An antibody Fv against a CheY-like chemotaxis protein

Target, a CheY-like chemotaxis protein from Pigmentiphaga litoralis: MSLTPASSDPVTGLRVLVVDDHMDAAEALGILLEVFGHDVKTSFDGQQAIDTIVAWEPDLVLMDLSLPVVDGYEAGKRVQAHVASHPDFPLPYMAALSGFSGDAERERTAQCGYARHLVKPVGPDQLKAVIAEAARHRDARNASAAG

Starting Fv: VH: QVQLQESGPGLVAPSQSLSITCTVSGFSLSKSIINWVRQPPGKGLEWLGMIYDNGNKVYNSALKSRLSISKDNSKSQVFLKMNSLHTDDTARYYCAREIFFVLDYWGQGTTVTVSS VL: DIVLTQSPASLSASVGETVTITCRASGNEWPPSAWYQQKQGKSPQLLVYYTKLLADGVPSRFSGSGSGTQYSLKINSLQPDDFGSYYCQHDDTAITFGGGTKLEIK

The site has a hydrophobic middle, where the target's A25, A28, L29, I31, L32, V35 and F36 form a helical face beside P124 and L127. Polar residues flank it: D21, H22, D24 and K120 in one direction, D125 and K128 in the other. Loops add the ring of P121 and backbone groups at G99 and from K120 to G123.

Antibody residues are labelled HC or LC for the heavy or light chain and numbered sequentially along each; unlabelled residues belong to the target. All structures and changes in binding described here are computational predictions, with no measurement to confirm them.

Round 1 makes LC D91->Y in CDR-L3, and predicted affinity rises. The aspartate only grazes P124, whereas the tyrosine rests against it. An aromatic ring is probably a better neighbour for proline than a carboxylate, which prefers to stay hydrated. Although HC N54 loses its hydrogen bond to the K120 backbone, this design becomes the parent, the best so far and the basis for further substitutions.

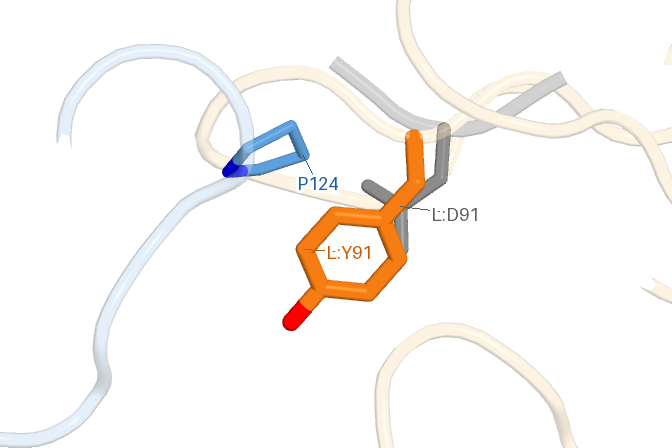
LC D91->Y beside P124, with the old side chain gray, the new one orange and the target blue. In every panel, a dashed line is a polar contact in that particular model; the discussion ignores those that don't recur across predictions.

Round 2 tries HC R97->Y in CDR-H3. Predicted affinity falls sharply. The arginine forms a salt bridge with D24, which tyrosine cannot reproduce. That loss is a likely cause, but the variant cannot be placed reliably on the target, so its contacts are unknown. The parent keeps arginine.

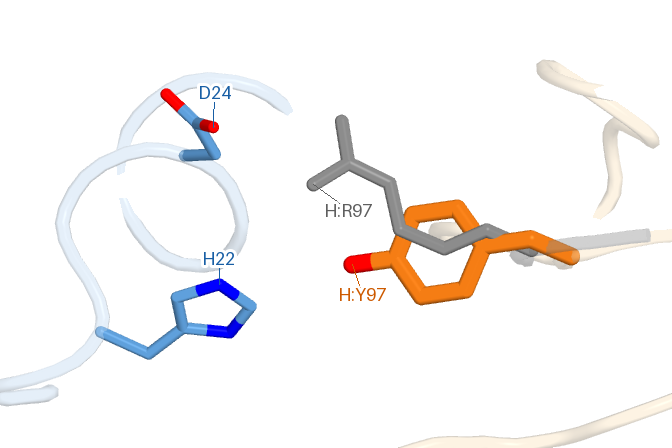
HC R97->Y with the target's H22 and D24.

In round 3, HC F100->I in CDR-H3 raises predicted affinity. Phenylalanine lies across A25, A28 and L29, while isoleucine keeps to A28 and L29. The smaller side chain may fit this stretch of helix more comfortably, though the contacts alone do not explain the gain. Isoleucine is carried forward.

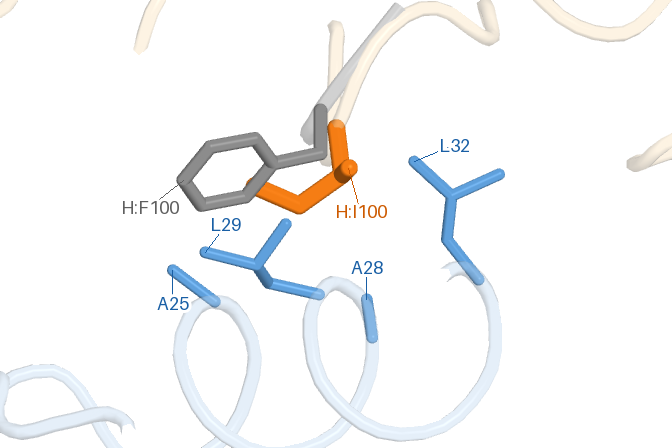
HC F100->I shown with A25, A28, L29 and L32.

Round 4 combines HC Y52->M, HC F101->E and LC P32->L, and predicted affinity falls a long way. In CDR-H2, methionine preserves the tyrosine's contact with P121. HC F101 sits among L32, G123, P124 and L127, but glutamate merely brushes L32 and P124. In CDR-L1, leucine gives up the proline's contacts with L32 and F36. A charge in the hydrophobic middle is the natural suspect, although the substitutions are not separated. A salt bridge gained between HC D53 and K120 does not compensate, and the parent stands.

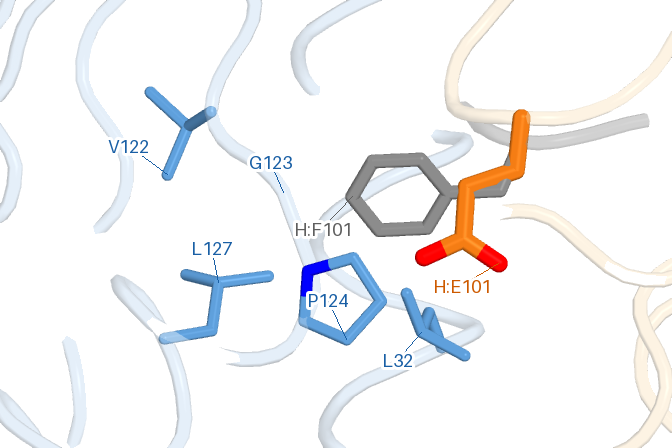
HC F101->E among L32, V122, G123, P124 and L127.

Round 5 brings HC I99->F, HC F101->V and LC P31->R. The result is a steep fall in predicted affinity. In the parent, HC I99 of CDR-H3 touches D24, A25 and A28, HC F101 lies between L32 and P124, and LC P31 also meets P124. Crowding at the helix, an underfilled centre or the new charge could each contribute, but the variant has no dependable bound model to distinguish them. None is kept.

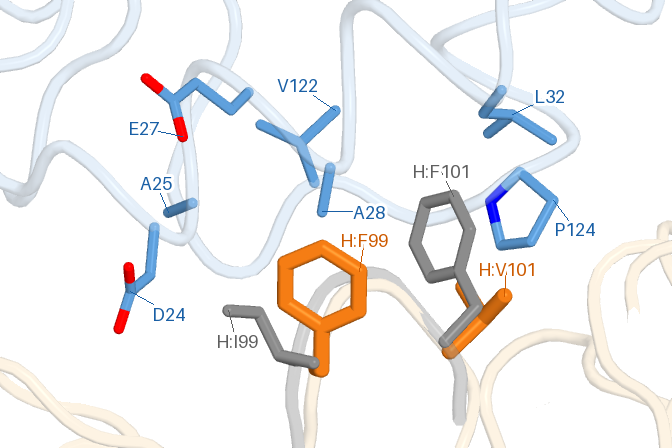
HC F101->V and HC I99->F laid onto the parent's pose, near D24, A25, A28, L32 and P124.

With HC Y52->A, HC F101->Y and LC W30->I in round 6, predicted affinity rises. Alanine still reaches P121. HC Y101 retains L32, G123 and P124, loses L127, and adds hydrogen bonds to the backbone of V122 and G123. In CDR-L1, the tryptophan spans F36, P124, L127 and K128, while isoleucine touches only K128. HC D53 also gains a salt bridge to K120. A ring that keeps its packing while offering a hydroxyl to the backbone is an attractive explanation, but the credit belongs to the set, which becomes the parent.

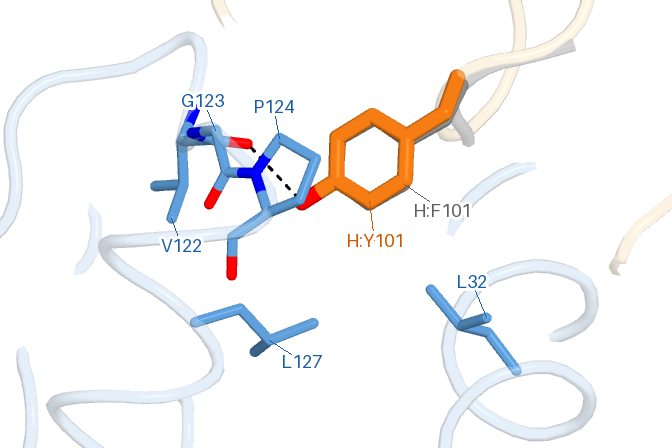
HC F101->Y with L32, V122, G123, P124 and L127.

Round 7 introduces HC K31->W, HC I99->W and HC Y101->S, and predicted affinity falls heavily. In the parent, HC K31 of CDR-H1 pairs with D21, leans on H22 and makes a backbone hydrogen bond with it; HC I99 touches D24 and A25. The substitutions remove that charge pair, add bulk at both positions and take away the central ring between L32 and P124. Any of these could matter, and the variant's binding mode is uncertain. The parent is unchanged.

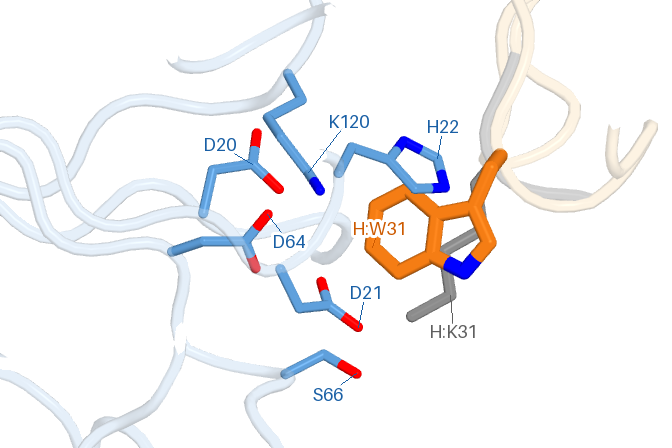
HC K31->W laid onto the parent's pose, with D21, H22 and K120 among the surrounding residues.

Round 8 tests LC I30->R, and predicted affinity holds about level. Contact with K128 gives way to a salt bridge with D125, but LC D92 now also lies near D125, acid against acid. That repulsion, or the cost of desolvating the new pair, may cancel the benefit. Isoleucine stays.

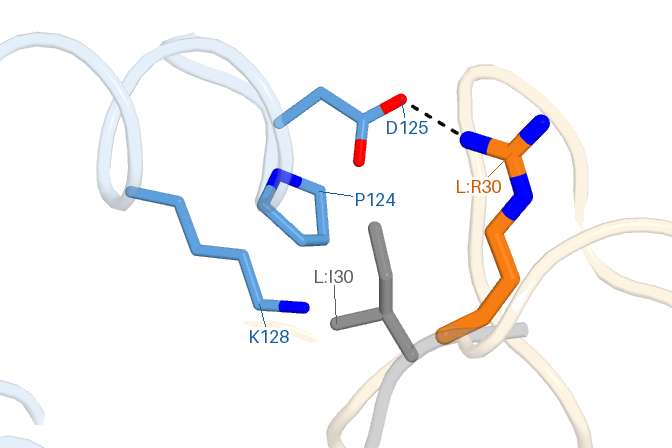
LC I30->R beside P124, D125 and K128.

For round 9, LC Y50->R in CDR-L2, the fall in predicted affinity is large. Tyrosine covers the target's I31 and L32, an apolar surface with little to offer a guanidinium group. That mismatch is inferred from the parent, since the variant does not settle into a convincing complex. The substitution is dropped.

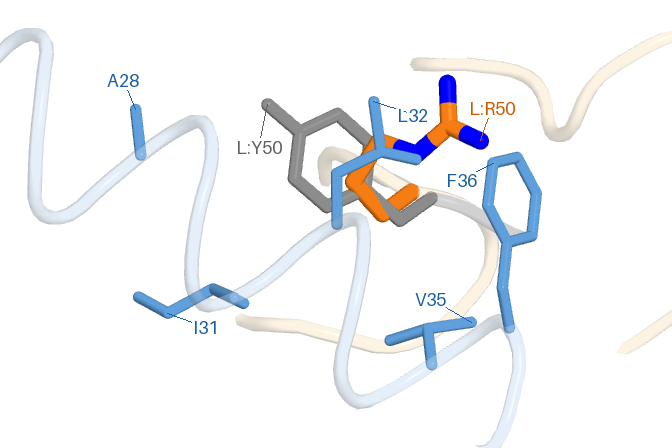
LC Y50->R with the target's A28, I31, L32, V35 and F36.

Round 10 makes HC N56->Y, LC P31->I and LC L53->I. Predicted affinity rises. In CDR-H2, an asparagine that skims V119 and K120 becomes a tyrosine lying against P121. LC I31 makes firmer contact with K128 than the proline does, and LC I53 in CDR-L2 keeps V35 while reaching the target's I31. HC K31 loses its packing against H22, as does LC P32 against L32. Each new side chain adds packing, so the gain may be shared, and all pass into the parent.

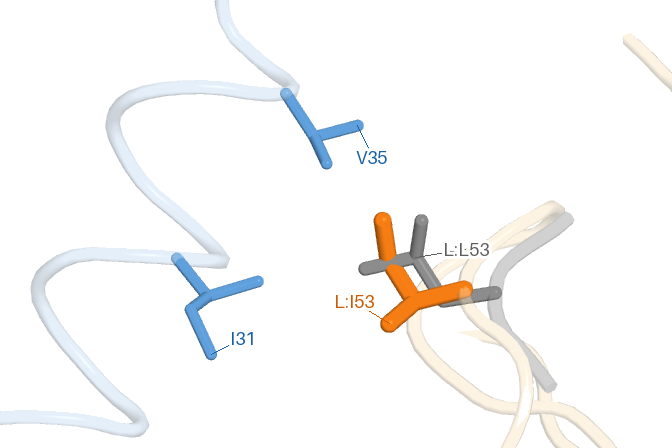
LC L53->I beside the target's I31 and V35.

In round 11, HC S32->N, LC S33->V and LC I95->F leave predicted affinity essentially unchanged. In CDR-H1, serine hardly reaches H22, whereas asparagine lies against it and forms a hydrogen bond. Neither LC position engages the target consistently, before or after. Elsewhere LC P32 picks up L32 and F36, but HC Y56 leaves P121 and HC N54 loses its bond to the K120 backbone. Gains and losses plausibly balance, and the parent is retained.

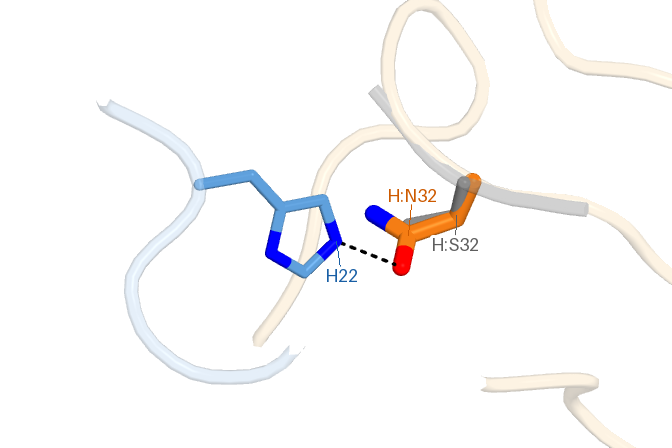
HC S32->N next to H22.

Round 12 tries HC I99->T, LC E29->P and LC Y49->T, with little movement in predicted affinity. Isoleucine rests against D24, while threonine has only glancing contact with D24, A25 and A28. LC position 29 makes no lasting contact either way, and framework position LC 49 loses a faint touch on the target's I31. CDR-L1 gains packing on P124, D125 and F36, perhaps offsetting lost hydrogen bonds to H22 and G123 and the loss of LC K52 from V35. The set is not adopted.

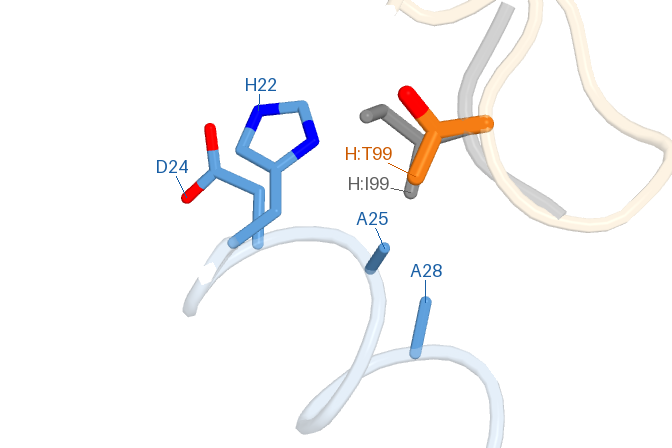
HC I99->T with H22, D24, A25 and A28.

Round 13 makes LC Y50->T, and predicted affinity falls steeply. Tyrosine contacts the target's I31 and L32; threonine contacts L32 and V35, with LC Y49 taking over I31. The patch is still touched, but a small side chain presumably covers it less well. Together with the arginine result, this suggests that the broad aromatic face matters. Tyrosine remains.

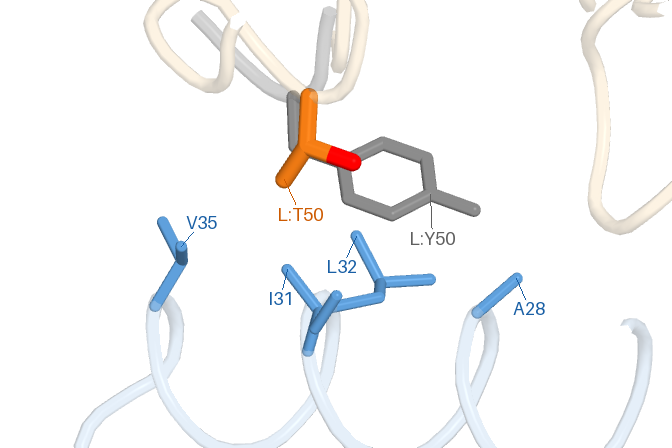
LC Y50->T with the target's A28, I31, L32 and V35.

Round 14 is HC V58->N in CDR-H2, and predicted affinity stays about the same. Neither side chain is in sustained contact with the target, which probably explains the indifference. The parent keeps valine.

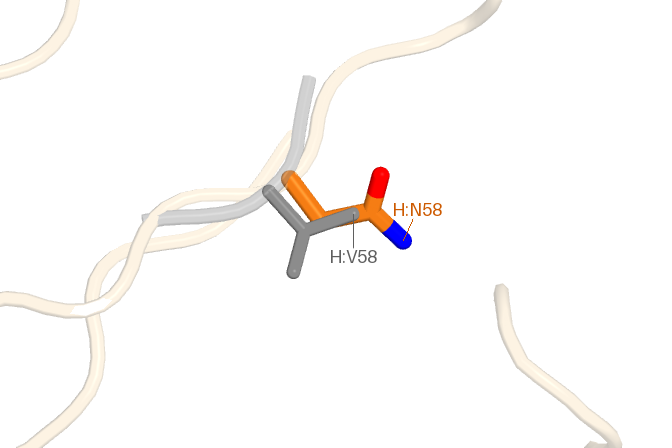
HC V58->N, with no target residue near enough to draw.

Round 15 combines HC K31->Y, HC S32->Q and HC Y101->E. Predicted affinity falls far below the parent's. The lysine that pairs with D21 is gone, a longer side chain replaces the serine near H22, and a carboxylate replaces the ring that meets L32 and P124 and bonds to the loop backbone. The changes at HC 31 and 101 look the most costly, but the modelled complex is too uncertain to confirm that. All are discarded.

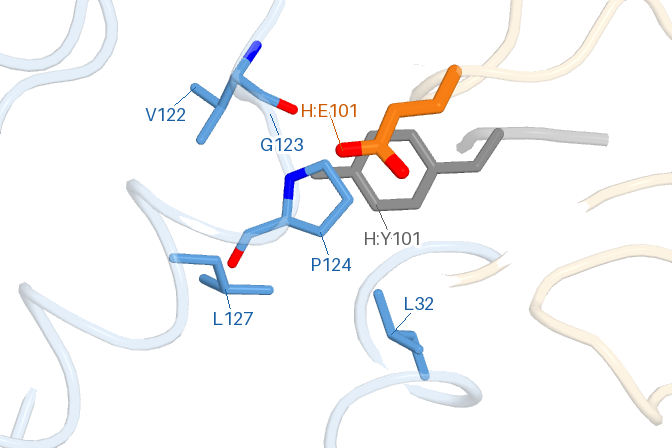
HC Y101->E shown with L32, V122, G123, P124 and L127.

In round 16, HC S32->N, HC D53->E and LC E29->L produce a rise in predicted affinity. Asparagine again turns a marginal contact with H22 into packing and a hydrogen bond. In CDR-H2, glutamate loses the aspartate's salt bridge and only grazes K120. LC position 29 still has no regular partner, though neighbouring LC I30 gains P124 and D125. HC Y101 loses its bond to G123, and LC K52 leaves V35. The H22 contact may help, but it also appears in round 11 without a net gain, so the cause is unresolved. This design becomes the parent.

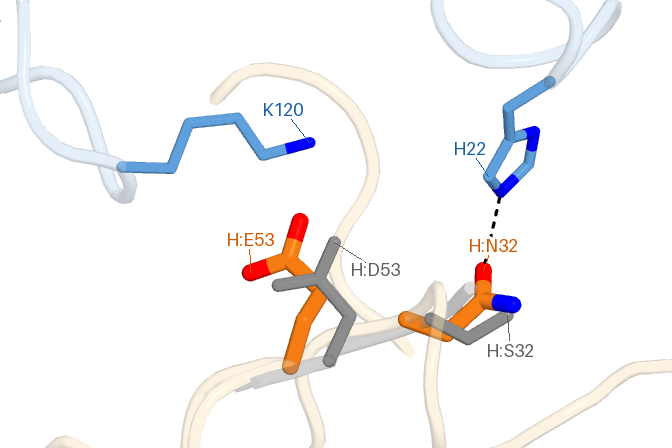
HC S32->N and HC D53->E with H22 and K120.

Round 17 tests HC A52->S, which leaves predicted affinity about where it is. Both small side chains sit against P121, and the hydroxyl finds no hydrogen bond on the target. Alanine is kept.

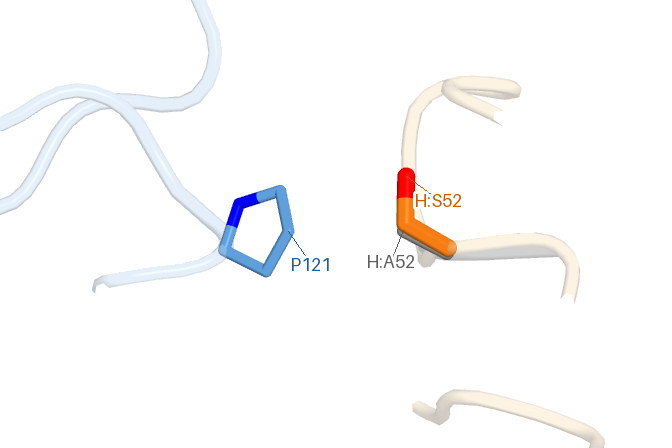
HC A52->S beside P121.

The best design overall is the one from round 16: VH: QVQLQESGPGLVAPSQSLSITCTVSGFSLSKNIINWVRQPPGKGLEWLGMIAENGYKVYNSALKSRLSISKDNSKSQVFLKMNSLHTDDTARYYCAREIIYVLDYWGQGTTVTVSS VL: DIVLTQSPASLSASVGETVTITCRASGNLIIPSAWYQQKQGKSPQLLVYYTKILADGVPSRFSGSGSGTQYSLKINSLQPDDFGSYYCQHYDTAITFGGGTKLEIK

It carries HC S32->N, Y52->A, D53->E, N56->Y, F100->I and F101->Y, together with LC E29->L, W30->I, P31->I, L53->I and D91->Y. Its predicted affinity is far above that of the starting Fv, and its interface is modelled with confidence.

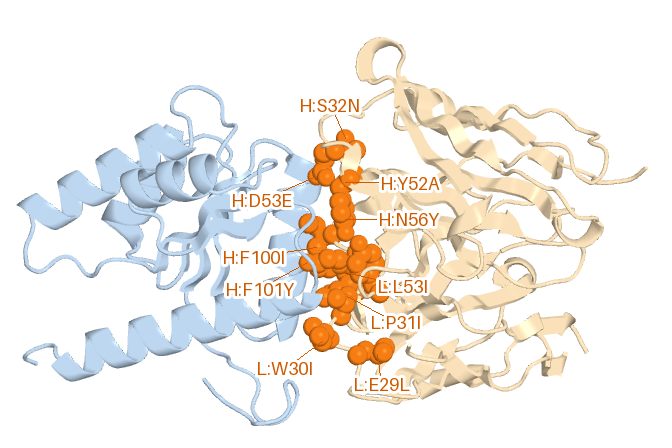
The whole final complex, target pale blue and Fv pale orange, with side chains that differ from the start as orange spheres.

Against this target, the predictions favor well-fitted apolar cover in the middle and complementary charges at the acidic edge. Single substitutions give the clearest evidence: tyrosine at LC 50 over the target's I31 and L32, tyrosine at LC 91 against P124, isoleucine at HC 100 on A28 and L29, and arginine at HC 97 opposite D24. Grouped substitutions lend more tentative support to tyrosine at HC 101, which both packs and bonds to the V122 backbone, and to lysine at HC 31 for D21. The same caution applies to asparagine at HC 32 for H22, tyrosine at HC 56 for P121, and isoleucines at LC 30, 31 and 53 along the helices. A small residue appears sufficient at HC 52.

The predictions argue against replacing the ring at LC 50 or, less certainly, HC 101 with a small or charged side chain, and against removing the positive charges facing D24 and probably D21. An added salt bridge near D125 brings no clear predicted gain, so a new contact has to be weighed against what it displaces and the charges around it.